Designing a minibinder against GrlR

The surface that this binder covers on GrlR, a negative regulator from Enterobacterales, is a sheet of beta strands bordered by loops. It is chemically mixed, with aromatic and aliphatic side chains lying among small polar residues and charges of both signs. The minibinder has 71 residues and lays two helices across the sheet.

Target sequence: MKDGIYRVTFDSNQNDYGFGIVTVRNGSINGGDHTCYYQGVFVGDKVDLRVVTYNKNNTSVFGDLDKFNLDLSFREMPGGAVFDGCVSGRSDLKLKGSMHFLDDAV

Starting binder sequence: DEELREFLRFLQERYDSVSERVEENARLLAAAIKRGDEKGVKKIKRKIANMEANMGILAEDIEEAEEKLAQ

Co-folded model of the target and the binder:
Amino acid sequence: MKDGIYRVTFDSNQNDYGFGIVTVRNGSINGGDHTCYYQGVFVGDKVDLRVVTYNKNNTSVFGDLDKFNLDLSFREMPGGAVFDGCVSGRSDLKLKGSMHFLDDAV
Amino acid sequence: DEELREFLRFLQERYDSVSERVEENARLLAAAIKRGDEKGVKKIKRKIANMEANMGILAEDIEEAEEKLAQ
Repeated sequence: MKDGIYRVTFDSNQNDYGFGIVTVRNGSINGGDHTCYYQGVFVGDKVDLRVVTYNKNNTSVFGDLDKFNLDLSFREMPGGAVFDGCVSGRSDLKLKGSMHFLDDAV
Repeated sequence: DEELREFLRFLQERYDSVSERVEENARLLAAAIKRGDEKGVKKIKRKIANMEANMGILAEDIEEAEEKLAQ
């Protein structure tokens, strides 16, 4: 994955939607949105992404789940990537989305 | 070009899906208003705003992908 700043969009199989910003740098991916922040490390094309709700006035795309890990797989696309996966230990809670390169990281 | 067309198809499908969810939630909003569910109204309005923001970002991503295909 090319180092840089990406805009992301994602949706869950709970019919909820999110968008945010992530930075990819040296095999790490970190970012957030108006509700949650995310942290992870790429192992190949996969990330175990830690997600934590920091805005108590909002809920995640999985409702009352305010701290969880996502098991995500990434596939590179022109100008970005697509990803899909589920909440760790909850294969019934699925998420998919895309990320688009915006700019270099400093 | 085939990866870029696949990417564009994925983005378009997601755009269409969230657009349908907006229409569905507009009906849920009207129902919540009618029954006086003030907490539900506030929550649904926030969901619609978030969905509309998602649609705007997807539209930008779609436009970028279409421009790359035209090159």

All structures and binding effects described here are computed, and none has been measured. In each round, a script makes one or two replacements in the working design, meaning the best design so far, and the result is compared with that design. Replacements are always in the binder, and residues of GrlR are always marked as the target's.

1. Leu58Glu, in helix 2, makes the design far less likely to bind, by the model. Leu58 only grazes target Thr9, yet with glutamate here the binder can no longer be placed reliably on the target. So slight a contact does not explain the loss. The leucine may support the binder's own packing, in a spot where a charge is costly to bury.

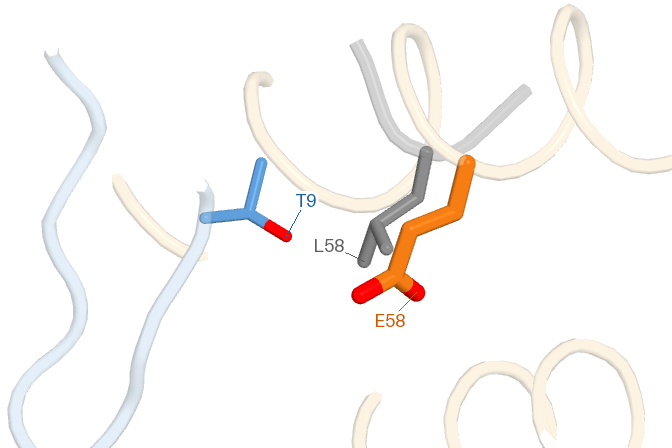
Leu58Glu beside target Thr9, with the old side chain in gray, the new one in orange and the target in blue, as in all the close-ups. Each close-up shows one of several predicted models, with close polar atoms joined by dashes; the text goes by what most predictions agree on, which may be fewer bonds.

2. Leu4Gln and Asp61Glu together are predicted to be harmful. In helix 1, Gln4 rests on target Pro78 as the leucine does. In helix 2, Glu61 keeps the salt bridge to target Arg7 but loses the aspartate's hydrogen bond to target His100, which now bonds to binder Glu64 and parts from binder Phe7. The extra methylene may misplace the carboxylate, although the effects of the two replacements cannot be separated.

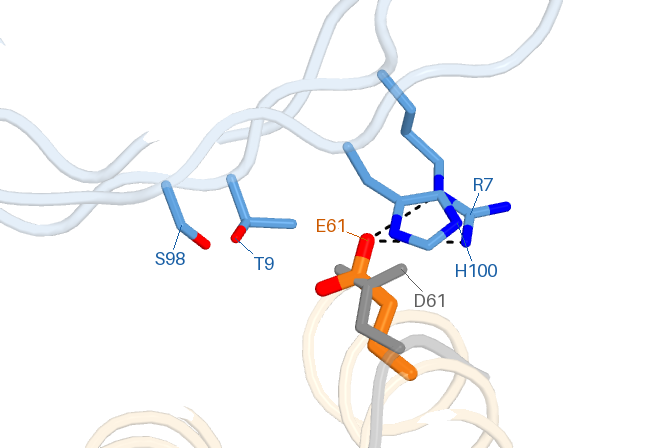
Asp61Glu with target Arg7, Thr9, Ser98 and His100.

3. With Leu4Val and Asp61Leu, the modelled interface deteriorates sharply. Val4 still meets target Pro78, and Leu61 still lies against target His100, but a hydrocarbon can neither hydrogen-bond to that histidine nor pair with target Arg7. Leaving these polar groups without their partner is a plausible cause, though the valine may contribute.

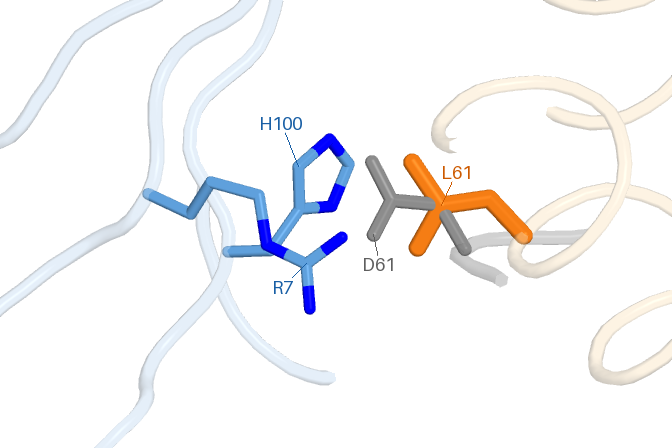
Asp61Leu with target Arg7 and His100.

4. Glu6Asn, in helix 1, is predicted to bind worse. Glu6 forms a salt bridge with target Arg75, whereas the shorter, neutral asparagine finds no lasting partner. Binder Asn54 also loses its packing against target Thr9. Position 6 appears to need charge, reach or both.

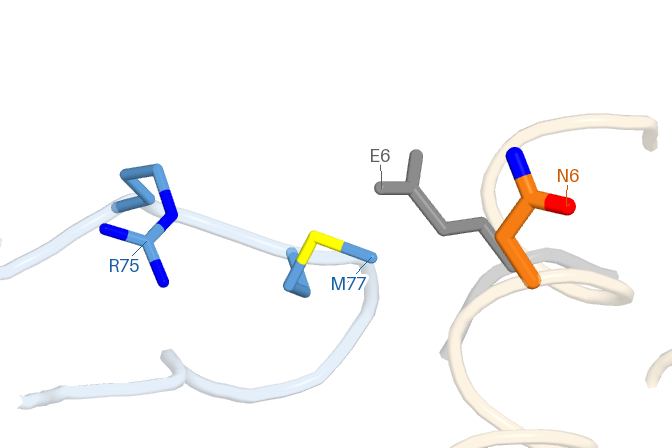
Glu6Asn with target Arg75 and Met77.

5. Phe7Trp with Asn54Val leaves the design less likely to bind, by the model. Trp7 keeps the contacts with target Met77 and Val82 but trades target His100 for Ser98. Val54 trades target Tyr17 for Phe19 and gives up the asparagine's hydrogen bond to the backbone of target Gly18. Binder Arg14 and Asp61 lose hydrogen bonding too, so the disturbance is widespread and cannot be assigned to either replacement.

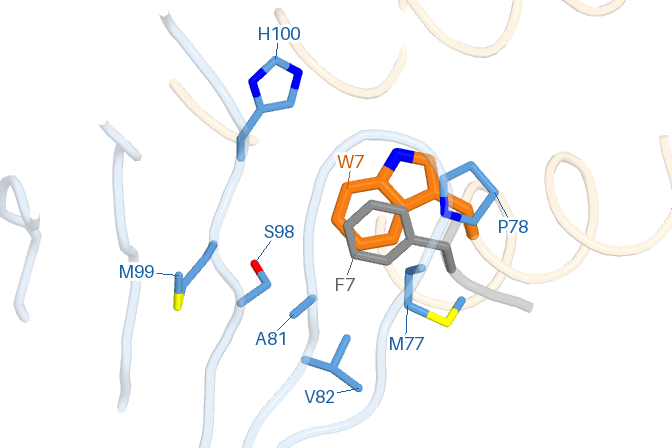
Phe7Trp among target Met77, Val82, Ser98 and His100.

6. The pair Arg14Met and Asp61Glu is predicted to be very harmful, and the model finds no dependable arrangement of the complex. From helix 1, Arg14 forms a salt bridge with target Asp11, hydrogen-bonds to target Thr9 and Ser98, and lies along target Lys96 and Gly97. Methionine can mimic its nonpolar stem but not its charged head. Asp61Glu also appears in the milder loss of round 2, so suspicion falls mainly on the missing arginine.

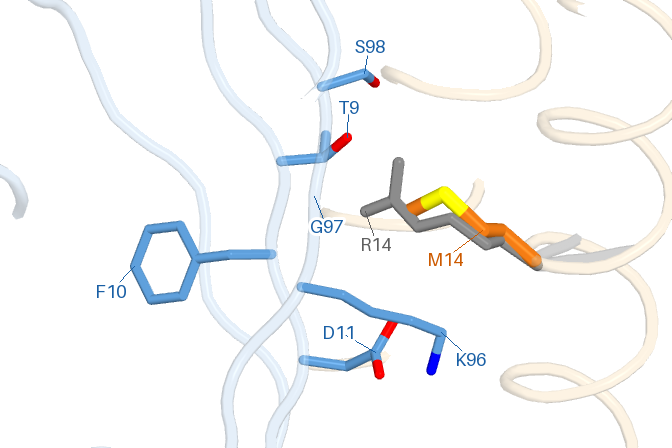
Arg14Met, overlaid on the working design's pose, with target Thr9, Asp11, Lys96 and Ser98.

7. Phe7Trp, now alone, is predicted to bind worse. The indole keeps target Met77 and Val82, reaches target Ser98 and hydrogen-bonds to the backbone of target Pro78. However, target His100 loses both the ring contact and its hydrogen bond with binder Asp61, as in round 5. The larger ring seems to unsettle its neighbours by more than a new hydrogen bond repays.

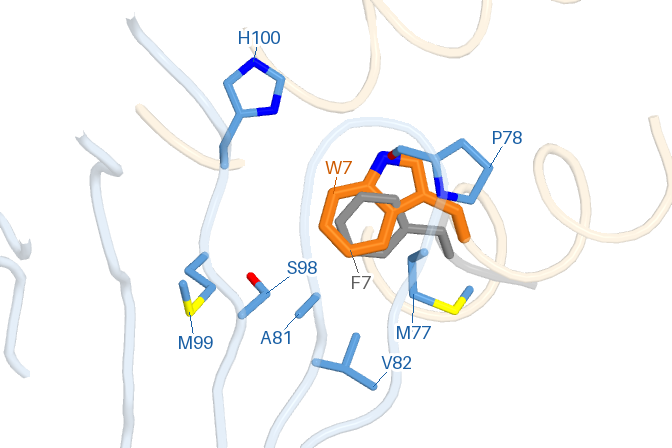
Phe7Trp with target Met77, Pro78, Val82, Ser98 and His100.

8. Ala53Val, in helix 2, is predicted to be harmless but brings no gain. Either side chain sits against target Phe19, so there appears to be room for a little more bulk. Elsewhere, target His100 loses its packing with binder Phe7 and its hydrogen bond with binder Asp61, a warning that those losses alone may not explain round 7. The starting sequence remains the working design.

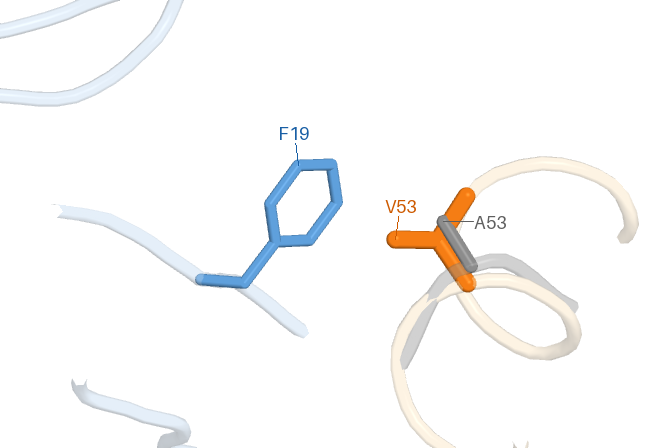
Ala53Val beside target Phe19.

9. With Arg14Tyr alone, the design is much less likely to bind, by the model, and has no well-defined position on the target. A rigid, neutral ring cannot pair with the charge of target Asp11 and is unlikely to reproduce the hydrogen bonds to target Thr9 and Ser98. This single replacement supports the reading of round 6 that Arg14 is an anchor.

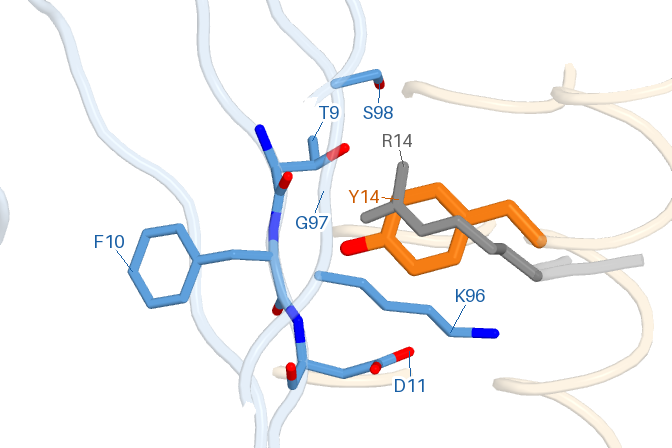
Arg14Tyr with target Thr9, Asp11, Lys96 and Ser98.

10. Glu3Ala and Arg46Tyr are made together, and the modelled interface improves. In helix 1, Glu3 only skims target Glu76 and Met77, whereas Ala3 settles against target Pro78. In helix 2, Tyr46 keeps the arginine's packing against target Asn58 and exchanges the hydrogen bond to it for bonds to target Thr35 and the backbone of target Thr59. Removing an acid near another acid may help, as may the ring's fit against the loops. Both replacements enter the working design.

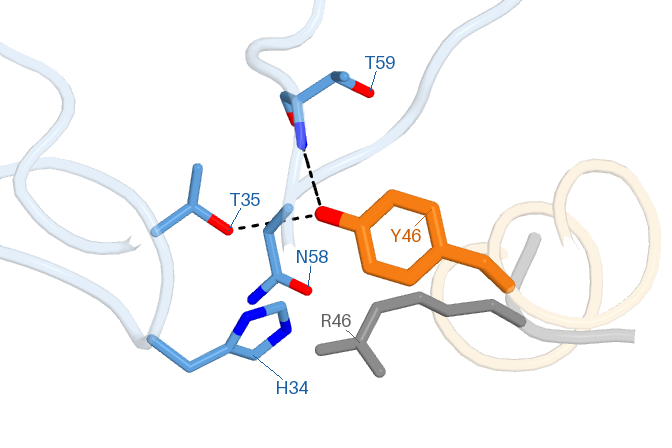
Arg46Tyr with target His34, Thr35, Asn58 and Thr59.

11. Glu6Asp with Asn50Arg is predicted to bind far worse. Asp6 keeps the negative charge but loses the salt bridge to target Arg75 and the packing against target Met77. In helix 2, Asn50 hydrogen-bonds to target His34, while Arg50 leans on that histidine, pairs with target Asp16 and bonds to the backbone of target Tyr17. The shortened acid may outweigh these additions, or the bulky arginine may carry a cost of its own.

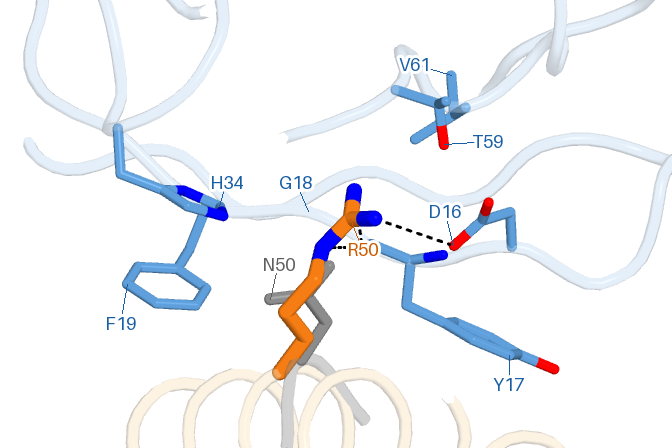
Asn50Arg with target Asp16, Tyr17, Phe19 and His34.

12. Phe7Gln is predicted to be strongly harmful. In the working design, the phenyl ring lies among target Met77, Val82, Ser98 and His100. Glutamine retains only the methionine contact and adds a hydrogen bond to the backbone of target Pro78. Taken with round 7, this suggests that the site prefers a nonpolar ring of about phenylalanine's size.

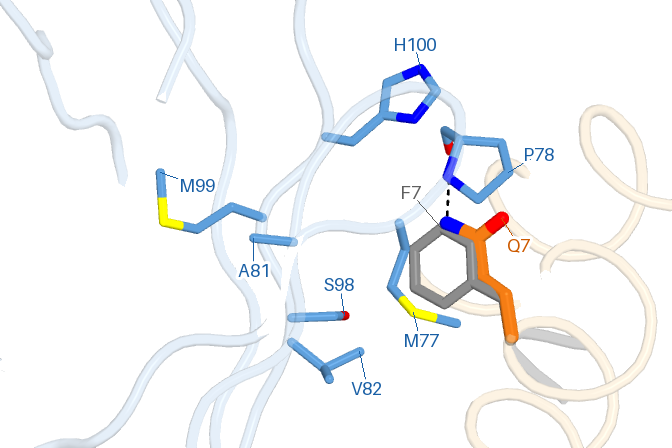
Phe7Gln with target Met77, Pro78, Val82, Ser98 and His100.

13. Glu60Leu, in helix 2, makes the design more likely to bind, by the model. Glu60 has a salt bridge with target Arg7 in the working design, and leucine hardly reaches that residue. No contact is gained elsewhere, so the contacts do not explain the result. Leucine may favor the helix or relieve the crowding of negative charge near binder Asp61 and Glu64. The replacement is carried forward.

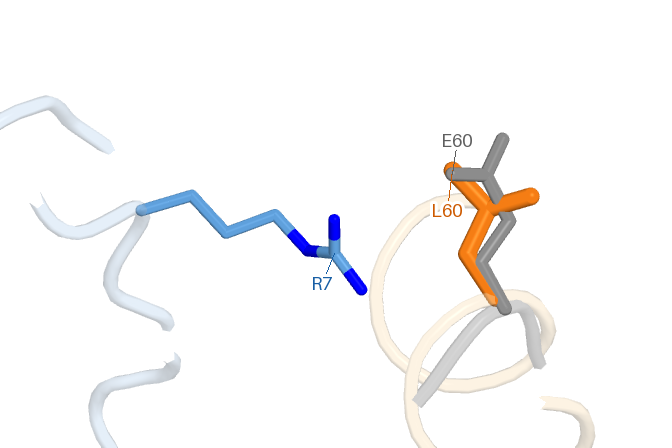
Glu60Leu beside target Arg7.

14. With Ser17Tyr and Asp61Glu, the modelled interface deteriorates severely, and the binder's placement becomes uncertain. Binder Ser17, in helix 1, lies just within reach of target Tyr17, where a large ring might clash. Lengthening Asp61 might again disturb its links to target Arg7 and His100. Without a trustworthy structure, neither idea can be checked.

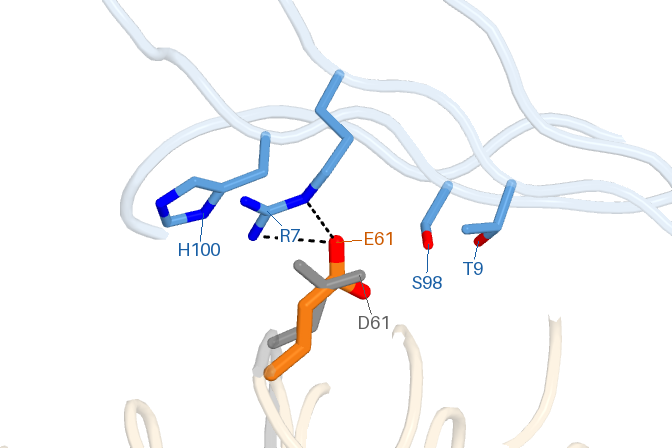
Asp61Glu near target Arg7, Thr9, Ser98 and His100.

15. Ile57Leu with Asp61Gln is predicted to bind much worse. In helix 2, Leu57 covers target Arg7, Thr9 and Phe19 as the isoleucine does. The neutral Gln61 leaves target Arg7 and His100 and bonds instead to target Ser98 and the backbone of target Met99, while binder Ala3, Glu6 and Phe7 each lose some packing. The missing charge is the likelier cause, in line with round 3, though it is not tested alone.

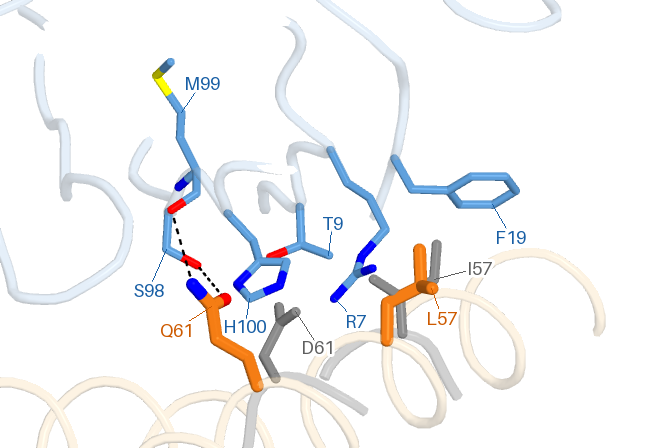
Asp61Gln and Ile57Leu with target Arg7, Thr9, Phe19, Ser98, Met99 and His100.

16. Asn50Met and Leu60Met leave predicted binding about the same. Met50 exchanges the hydrogen bond to target His34 for packing against target Tyr17, Phe19 and His34, and Met60 stays at the fringe of target Arg7. Binder Tyr46 and Asn54 both lose hydrogen bonding to the target backbone but gain other contacts. The gains and losses seem to cancel, and neither replacement is kept.

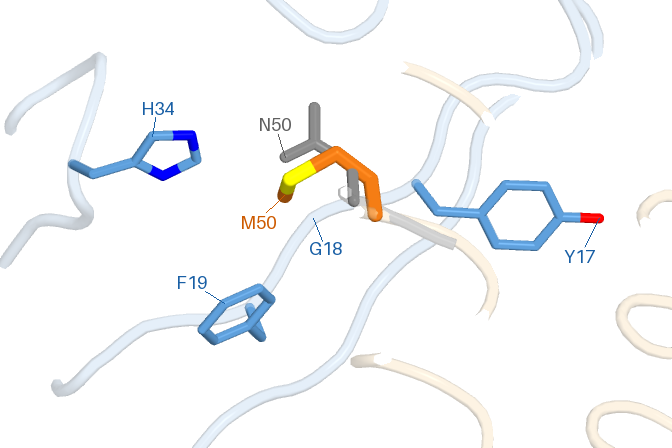
Asn50Met with target Tyr17, Gly18, Phe19 and His34.

17. Phe10Ile combined with Tyr46Arg is predicted to be harmful. In helix 1, binder Phe10 spans target Val82, Lys96 and Gly97, but isoleucine reaches only the valine. The restored Arg46 makes no stable contact, giving up the tyrosine's hold on target Asn58 and Thr59. Each replacement removes a broad ring from the interface, and either could account for the decline.

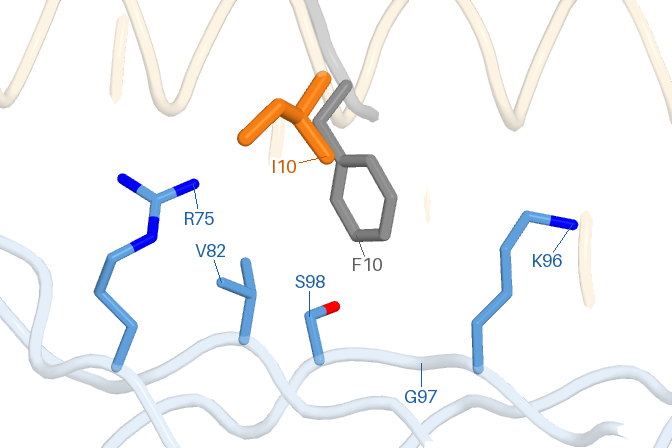
Phe10Ile with target Arg75, Val82, Lys96 and Gly97.

18. With Glu6Asp and Phe10Leu, the design is far less likely to bind, by the model. Asp6 again misses target Arg75 and only brushes target Met77. Leu10 makes glancing contact with target Arg75 and Val82 and leaves target Lys96 and Gly97. These binder positions are one helical turn apart, so shortening both probably loosens a continuous stretch of the interface.

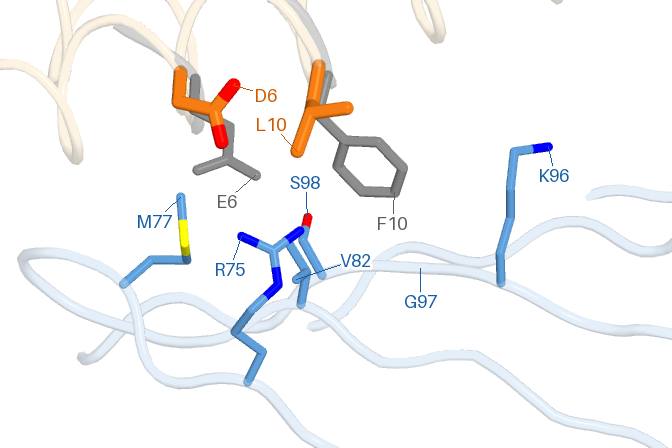
Phe10Leu and Glu6Asp with target Arg75, Met77, Val82, Lys96 and Gly97.

19. Arg21His and Val22Ile, both in helix 1, are predicted to be helpful. His21 keeps the packing against target Asn15 and Tyr17, and its hydrogen bond goes to the tyrosine instead of the asparagine. Binder Ser17 now also bonds to target Tyr17, and binder Tyr46 regains its bond to target Thr35. Neither Val22 nor Ile22 has a lasting target contact, so any effect there is probably indirect. The compact histidine may suit this patch, but the credit belongs to the pair, and both are kept.

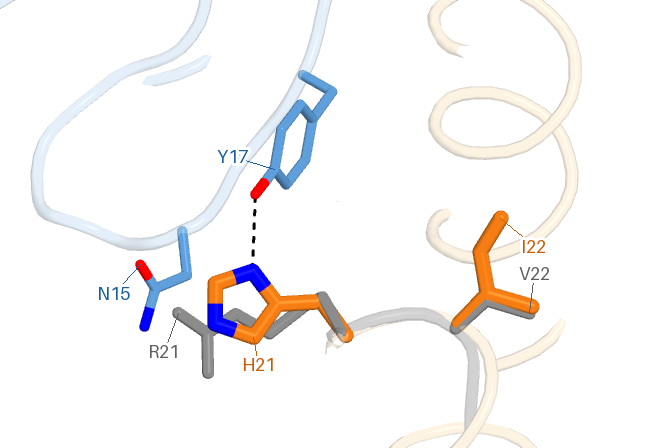
Arg21His and Val22Ile with target Asn15 and Tyr17.

The working design after round 19 is the best overall. It carries Glu3Ala, Arg21His, Val22Ile, Arg46Tyr and Glu60Leu, is predicted to bind far better than the starting design, and has a confidently modelled interface.

Final binder sequence: DEALREFLRFLQERYDSVSEHIEENARLLAAAIKRGDEKGVKKIKYKIANMEANMGILALDIEEAEEKLAQ

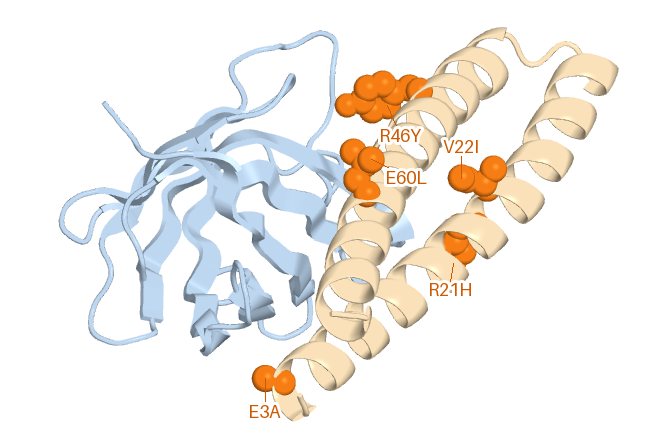
The whole final complex, with the target in pale blue, the binder in pale orange and the side chains that differ from the start as orange spheres.

Against this surface, the predictions favor a binder whose charged side chains have the right reach as well as the right sign. Arginine at position 14 engages target Thr9, Asp11 and Ser98, and glutamate at position 6 extends to target Arg75, which aspartate and asparagine fail to do. Aspartate at position 61 links target Arg7 and His100. Every design that replaces it is predicted to bind worse, although each carries a second replacement.

Around these charges, the predictions favor phenylalanine at positions 7 and 10, covering target Val82 and its neighbours. Binder Ile57 supplies nonpolar packing across the sheet and binder Asn54 bonds to the target backbone, though neither is tested alone. The predicted gains come at the margins, from tyrosine at 46 together with alanine at 3, from histidine at 21 together with isoleucine at 22, and from leucine in place of glutamate at 60. Valine at 53 is tolerated, as are methionines at 50 and 60 together.

The predictions argue against a glutamate at position 58, against removing the charges at 6, 14 and 61, against a larger or polar side chain at 7 and, less certainly, against an aliphatic one at 10. New hydrogen bonds or salt bridges elsewhere do not rescue the modelled designs that give up these central side chains.